Student: The target is a DUF1310 family protein from Carnobacteriaceae.

Target sequence: MKKIIKYATALSTIVLAGTAYQYKKQLDKQHLCDTILSNAKTDSRLQGHVVGSFINMTKEYSDVFDMNVFVGGVTTTQYTYDFVADAQTGALLALHQQIRL

Starting minibinder: SDIIELVVKEVLGGREYIFEITFPFSSLSREELKRALRDRFEEMFKAVGASEEELEDALERAADFVLRNQ

Predicted starting complex, target first:
């Protein structure tokens, strides 16, 4: 039986300032980003087995989609992919295979 | 054998990231572990513009964490 052992390292700086509103907003963003990452890692367009992934939890404005987005990547045994997700809904807007160097 | 899923939160260049990697669970020396971690993190850290110093610091922290929890 294959067992997945999860470890999380708490890291350089967690900056939570001020109010219960700001704290809840940060938690909601983290939950949304976790969901986006999970969806990207299970997207049927991926080829190979996922070996790594990341998401930038700092929103950015996308000129292409005319909205705030989260961006990240998925690395499989075969390819590297970039993704873009709607920062409000978490919907994957794009998933592109990149040239692996 | 087991698979380790390691989740790392980092602030790099003022931006907050979640990184996730998997690698096979085995008895690794610290040097073997650091090499395995580098092999999996380096491309992603490079893609987000992390410096070599930021990468090395993250590798040391991740290795310490994994070794403490084995």
């Amino acid at each position: 039986m294959k067992k997945i052992i999860k470890y999380a390292t708490a890291l350089s700086t967690i900056v939570l300032a001020g109010t219960a509103y700001q704290y809840k907003k940060q938690l909601d963003k983290q939950h949304l980003c976790d969901t986006i990452l999970s969806n990207a890692k299970t997207d049927s367009r991926l080829q190979g087995h996922v070996v790594g992934s990341f998401i930038n939890m700092t929103k950015e404005y996308s000129d292409v989609f005319d909205m705030n987005v989260f961006v990240g990547g998925v690395t499989t045994t075969q390819y590297t992919y970039d993704f873009v997700a709607d920062a409000q809904t978490g919907a994957l807007l794009a998933l592109h295979q990149q040239i692996r160097l | 054998s087991d698979i380790i899923e390691l989740v790392v939160k980092e602030v790099l260049g003022g931006r907050e990231y979640i990184f996730e990697i998997t690698f096979p669970f085995s008895s690794l020396s610290r040097e073997e572990l650091k090499r395995a971690l580098r092999d999996r993190f380096e491309e992603m850290f490079k893609a987000v513009g992390a410096s070599e110093e930021e990468l090395e610091d993250a590798l040391e922290r991740a290795a310490d964490f994994v070794l403490r929890n084995q």

Every structure and outcome we discuss is a computed prediction, not a laboratory measurement.

Take binder glutamate 10 to glutamine. Does it help, hurt or make no difference?

Tutor: It is predicted to help, and becomes the running best. Glu10, on the binder's first strand, rests against target Leu11; the glutamine only grazes Leu11 and Ser12. Meanwhile binder Asp2 reaches target Ile5, and binder Lys9 reaches target Ala10. Removing a charge beside a hydrophobic leucine may be the benefit.

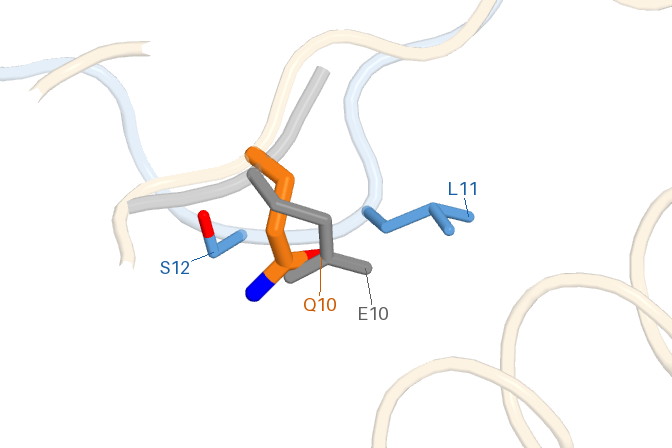
Binder glutamate 10 to glutamine beside target Leu11 and Ser12, with the old side chain gray, the new one orange and target residues blue. The close-ups each come from a single predicted structure, whose polar contacts are dashed; the text follows the consensus of the predictions, so the two can differ.

Student: How does isoleucine 4 to threonine, with glutamate 16 to aspartate, compare with the running best?

Tutor: It probably underperforms badly, with no reliable placement on the target. Binder Ile4, on the first strand, had leaned on target Tyr7. Binder Glu16, on the second, had hydrogen-bonded to target Gln26, formed a salt bridge with Lys29 and paired backbones with Met57. Threonine is less hydrophobic and aspartate has less reach, so either could be responsible.

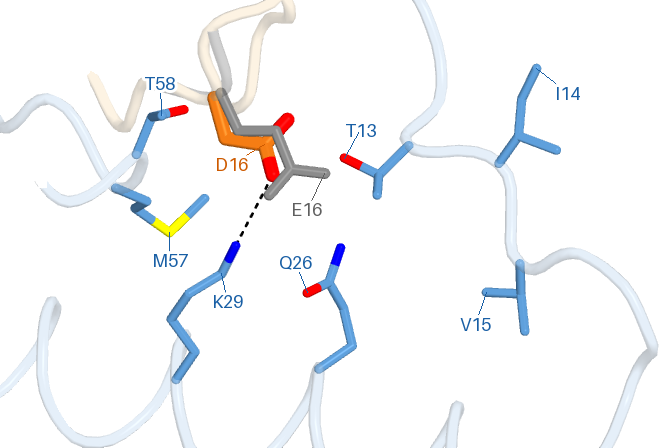
Binder glutamate 16 to aspartate, with target residues including Gln26, Lys29 and Met57.

Student: Would you class methionine 44 to isoleucine as affinity-enhancing, affinity-reducing or neutral?

Tutor: Strongly affinity-reducing in the prediction, which no longer settles on a bound arrangement. From the binder's first helix, Met44 lies across target Gly52, Ser53 and Phe54. A long, flexible side chain can mould itself to that stretch of strand, while a shorter, branched one presumably cannot.

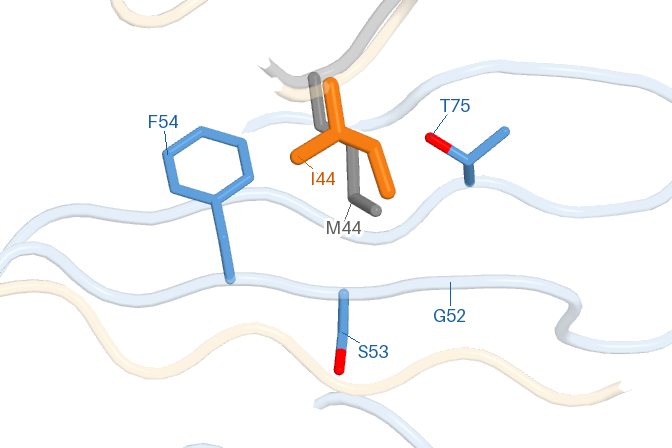
Binder methionine 44 to isoleucine, with target Gly52, Ser53, Phe54 and Thr75.

Student: Suppose we introduce valine 7 to alanine and arginine 61 to isoleucine. What happens to binding?

Tutor: Probably little change, so neither is kept. Binder Val7 pairs its backbone with target Tyr7 and Thr9, whereas alanine pairs with Tyr7 and Ala8. On the binder's second helix, Arg61 gives up a hydrogen bond to the backbone of target Leu11, and isoleucine meets Ala8 and Ala10 instead. Contacts shift along the first strand too, and the gains and losses may cancel.

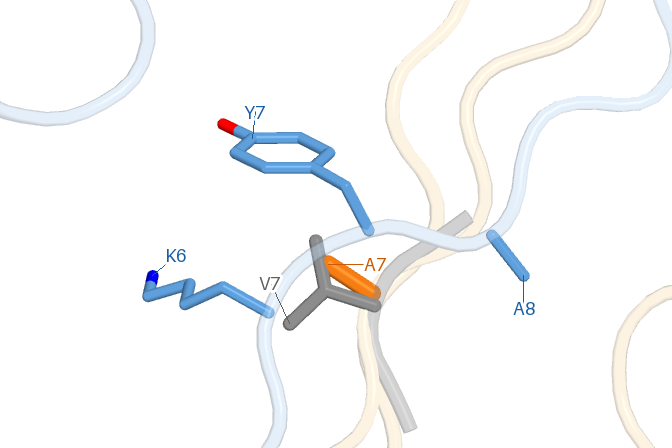
Binder valine 7 to alanine, with target Lys6, Tyr7 and Ala8.

Student: A quick check on glutamine 10 to leucine plus arginine 61 to methionine: gain, loss or wash?

Tutor: A large predicted loss, leaving no trustworthy complex. Both binder residues had sat by target Leu11, and methionine cannot reproduce the arginine's hydrogen bond. Yet the previous mutant lost that bond without harm overall, so it is hardly a full explanation. The two mutations' effects cannot be separated.

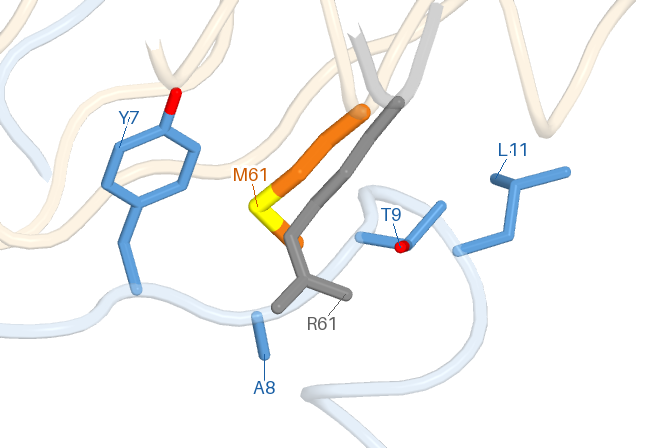
Binder arginine 61 to methionine, with target Tyr7, Ala8, Thr9 and Leu11.

Student: Does tyrosine 17 to serine make the binder less effective?

Tutor: Yes, far less in the model, which cannot place it with confidence. Tyr17, on the binder's second strand, lies against target Asn56. Serine keeps a hydroxyl but lacks the ring, suggesting that bulk matters here, either for covering the target or for supporting the binder's fold.

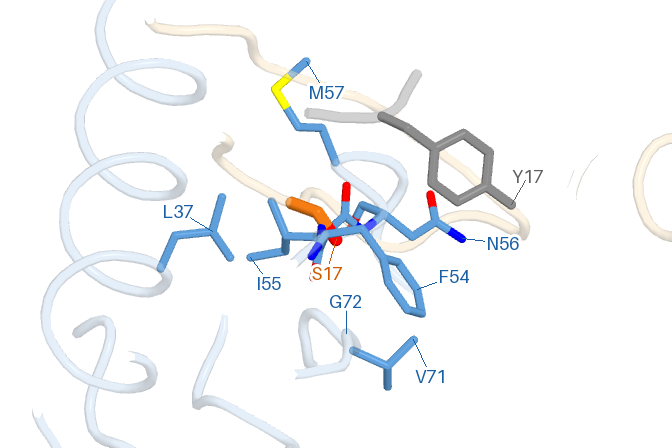
Binder tyrosine 17 to serine, overlaid on the earlier design's pose, with target residues including Phe54, Ile55 and Asn56.

Student: How do you rate valine 7 to threonine on its own?

Tutor: It should help, by the prediction, and is the new running best. Binder Thr7 keeps the valine's backbone bonds to target Tyr7 and Thr9 and its contact with Ala8. Threonine has the same strand-friendly branching with added polarity, but the unchanged contacts do not explain the gain.

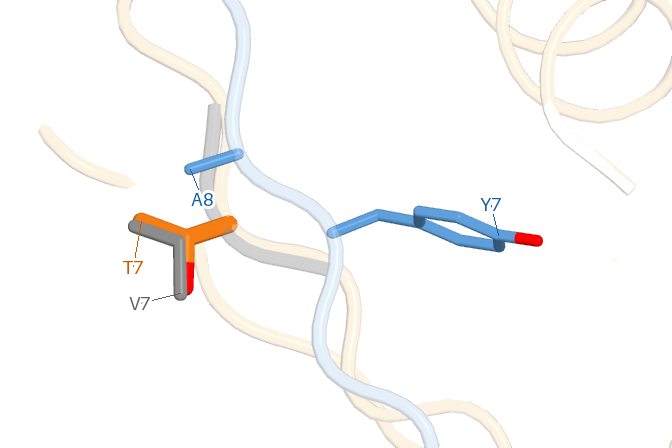
Binder valine 7 to threonine, with target Tyr7 and Ala8.

Student: Where does serine 26 to aspartate stand against the running best?

Tutor: It probably outperforms it, and is carried forward. Neither residue in this binder loop keeps any contact with the target. Elsewhere, binder Lys9 settles against target Gln30 and binder Arg40 against target Val51, while binder Glu16 loses its salt bridge to target Lys29. Any benefit seems indirect, perhaps through the loop's shape.

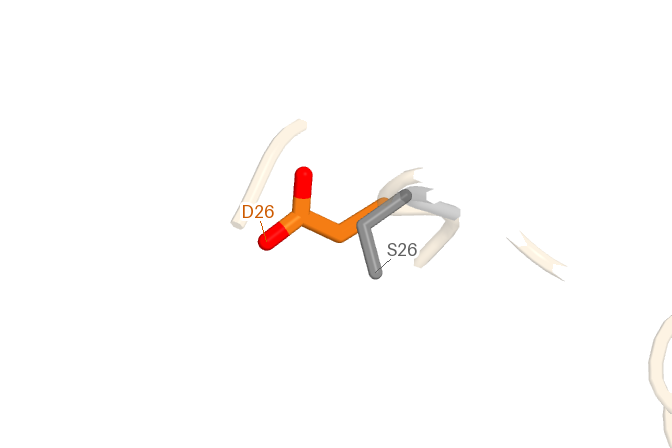
Binder serine 26 to aspartate, with no target residue near enough to draw.

Student: Which category fits isoleucine 3 to tryptophan together with glutamate 20 to leucine?

Tutor: Affinity-reducing, by a wide computed margin. Binder Trp3 retains the isoleucine's contacts with target Lys2 and Ile4, and the backbone pairing. On the binder's second strand, Leu20 still touches target Lys41 but cannot form the glutamate's salt bridge. That lost charge pair is a plausible cause, though the bulky tryptophan may share the blame.

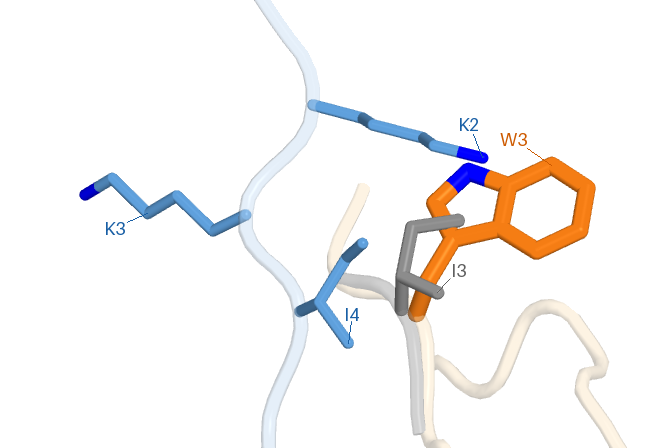
Binder isoleucine 3 to tryptophan, with target Lys2, Lys3 and Ile4.

Student: What if we change isoleucine 3 to aspartate?

Tutor: Binding would probably weaken, so isoleucine stays. Binder Asp3 gains a salt bridge with target Lys2 and keeps the backbone pairing, but loses contact with target Ile4. Aspartate is also a poor strand former. An exposed charge pair apparently does not repay those costs.

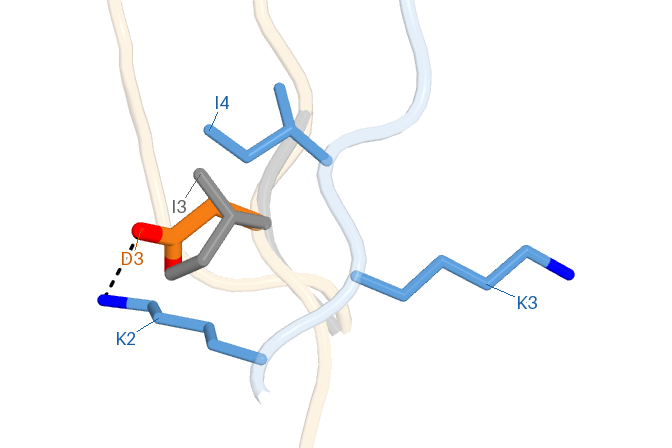
Binder isoleucine 3 to aspartate, with target Lys2, Lys3 and Ile4.

Student: Is isoleucine 21 to leucine a gain, a loss or a wash?

Tutor: A heavy predicted loss. Both side chains, on the binder's second strand, only brush target Val51 and Gly52. Neighbouring binder Glu20 ends up near the like-charged target Asp34, while binder Glu16 regains its bridge to target Lys29. These shifts do little to explain the size of the drop; isoleucine's branching may support the strand better.

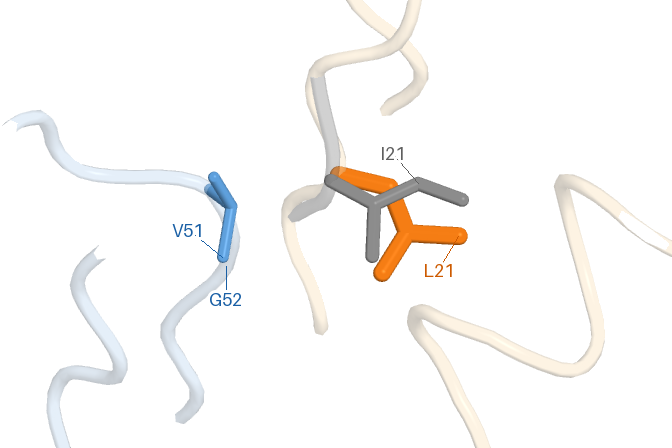
Binder isoleucine 21 to leucine, with target Val51 and Gly52.

Student: Do phenylalanine 45 to tyrosine and valine 66 to isoleucine leave the binder less effective?

Tutor: No, it is predicted to be more effective, and both join the running best. On the binder's first helix, Tyr45 just reaches target Leu11, where phenylalanine had no lasting contact. On the second, the larger Ile66 sits firmly against target Tyr7, which valine only skimmed. Either could help. Binder Glu20 again approaches target Asp34, so that repulsion alone is unlikely to explain the previous mutant.

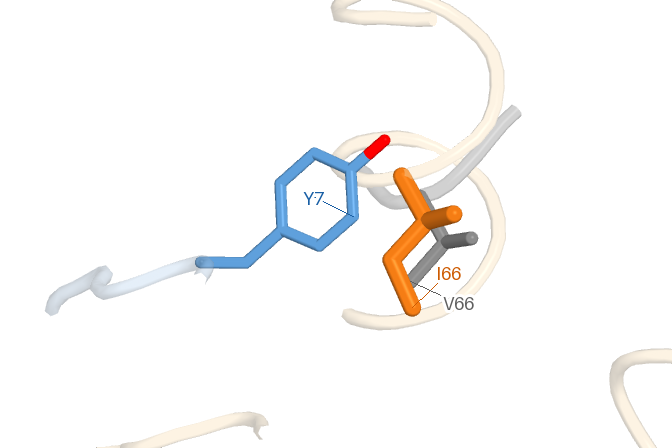
Binder valine 66 to isoleucine, with target Tyr7.

Student: Does lysine 9 to valine help, hurt or come out neutral?

Tutor: Neutral in the prediction, so lysine remains. Binder Val9 keeps the backbone bonds to target Thr9 and Leu11 and the contact with Ala10. It trades a hydrogen bond to target Gln30 for hydrophobic contact with Ile14, apparently an even exchange.

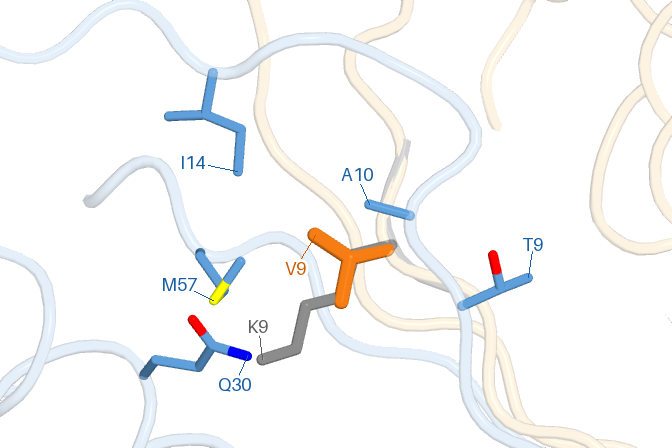
Binder lysine 9 to valine, with target residues including Ala10, Ile14 and Gln30.

Student: How does isoleucine 4 to lysine measure up to the running best?

Tutor: It probably falls short, and is dropped. Binder Lys4 still touches target Tyr7 and also reaches Ile5, but binder Ile66 loses its hold on Tyr7, among other contacts. A branched hydrophobic side chain may organise this patch better than a flexible, charged one. That would also fit the earlier mutant carrying threonine here.

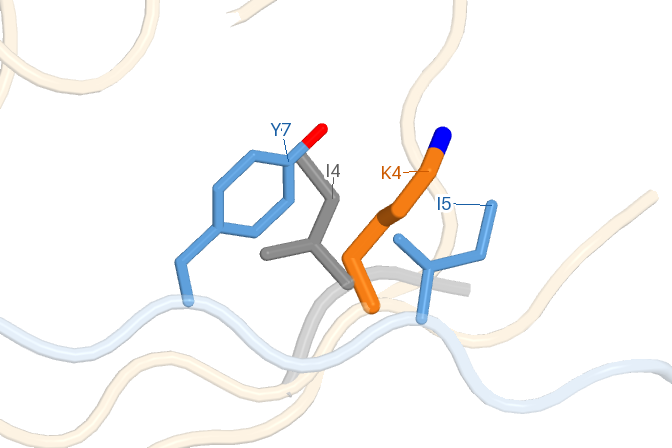
Binder isoleucine 4 to lysine, with target Ile5 and Tyr7.

Student: How would you classify aspartate 2 to asparagine, phenylalanine 41 to leucine, leucine 59 to isoleucine and alanine 62 to valine, all together?

Tutor: As affinity-enhancing in the model, so all four are kept. In the binder's opening loop, Asn2 lies against target Ile5, whereas aspartate touched and hydrogen-bonded to Lys3. On the second helix, Val62 presses on target Leu11, which alanine scarcely reached. Binder positions 41 and 59, both helical, stay clear of the target. Elsewhere, binder Val11 gains target Thr13, binder Glu16 gains target Ile14, and binder Glu43 hydrogen-bonds to target Thr80. Better coverage of Leu11 is an attractive explanation, but no single mutation can take the credit.

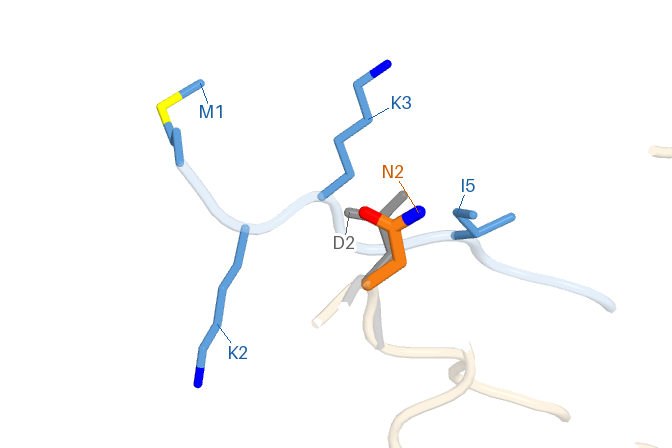
Binder aspartate 2 to asparagine, with target Met1, Lys2, Lys3 and Ile5.

Student: Suppose we introduce isoleucine 66 to tyrosine. What becomes of binding?

Tutor: It would probably weaken, so we keep isoleucine. Binder Tyr66 still meets target Tyr7, but the binder's Ile3, Val11 and Arg40 lose their contacts with the target's Ile4, Thr13 and Val51, respectively. The larger ring may nudge the whole binder out of its fit.

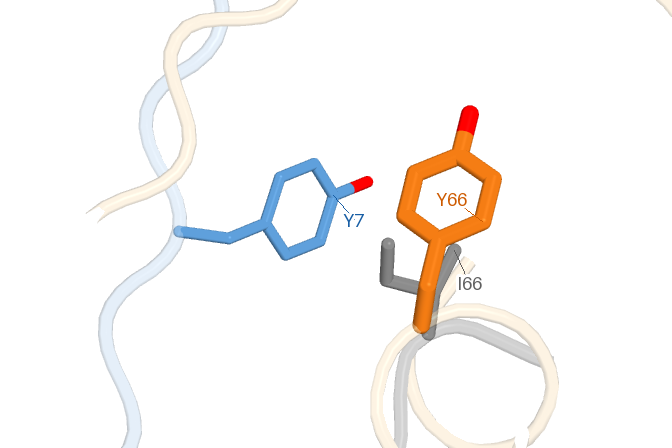
Binder isoleucine 66 to tyrosine, with target Tyr7.

Student: Which design comes out best overall?

Tutor: The one carrying Asn2, Thr7, Gln10, Asp26, Leu41, Tyr45, Ile59, Val62 and Ile66. It is predicted to bind far better than the start, with a confidently modelled interface.

Final sequence: SNIIELTVKQVLGGREYIFEITFPFDSLSREELKRALRDRLEEMYKAVGASEEELEDAIERVADFILRNQ

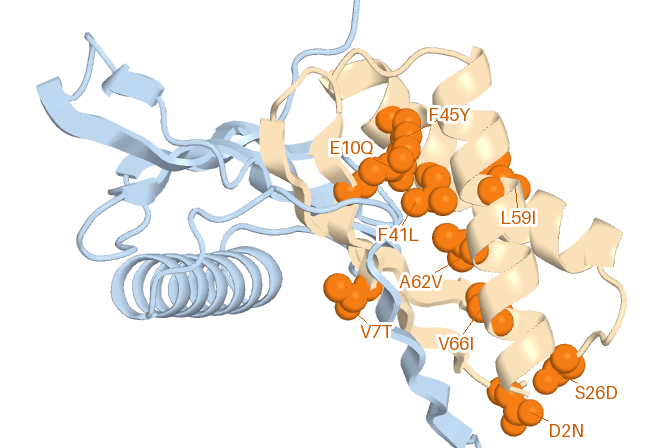
The whole final complex, with the target pale blue, the binder pale orange and side chains that differ from the start shown as orange spheres.

Student: What does this target want from a binder?

Tutor: The predictions favor two binder strands pairing backbones with the target, the first along target Lys3 to Leu11 and the second along Val51 to Met57.

On the binder's first strand, they favor isoleucine at 3 and 4, threonine at 7 and glutamine at 10, while 9 accepts lysine or valine. On the second, they favor keeping tyrosine at 17, isoleucine at 21, and glutamates at 16 and 20 facing target Lys29 and Lys41, though those glutamates were only changed alongside other mutations.

From the binder's helices, flexible Met44 suits target Gly52 to Phe54. Moderately sized hydrophobic residues at binder 62 and 66 cover target Leu11 and Tyr7, with binder Phe65 lying along the same target strand. Away from the interface, aspartate is favored at binder 26.

The predictions argue against aspartate at binder 3, lysine at 4, serine at 17 and tyrosine at 66. Even conservative swaps need care: leucine at 21 and isoleucine at 44 each bring a large predicted loss.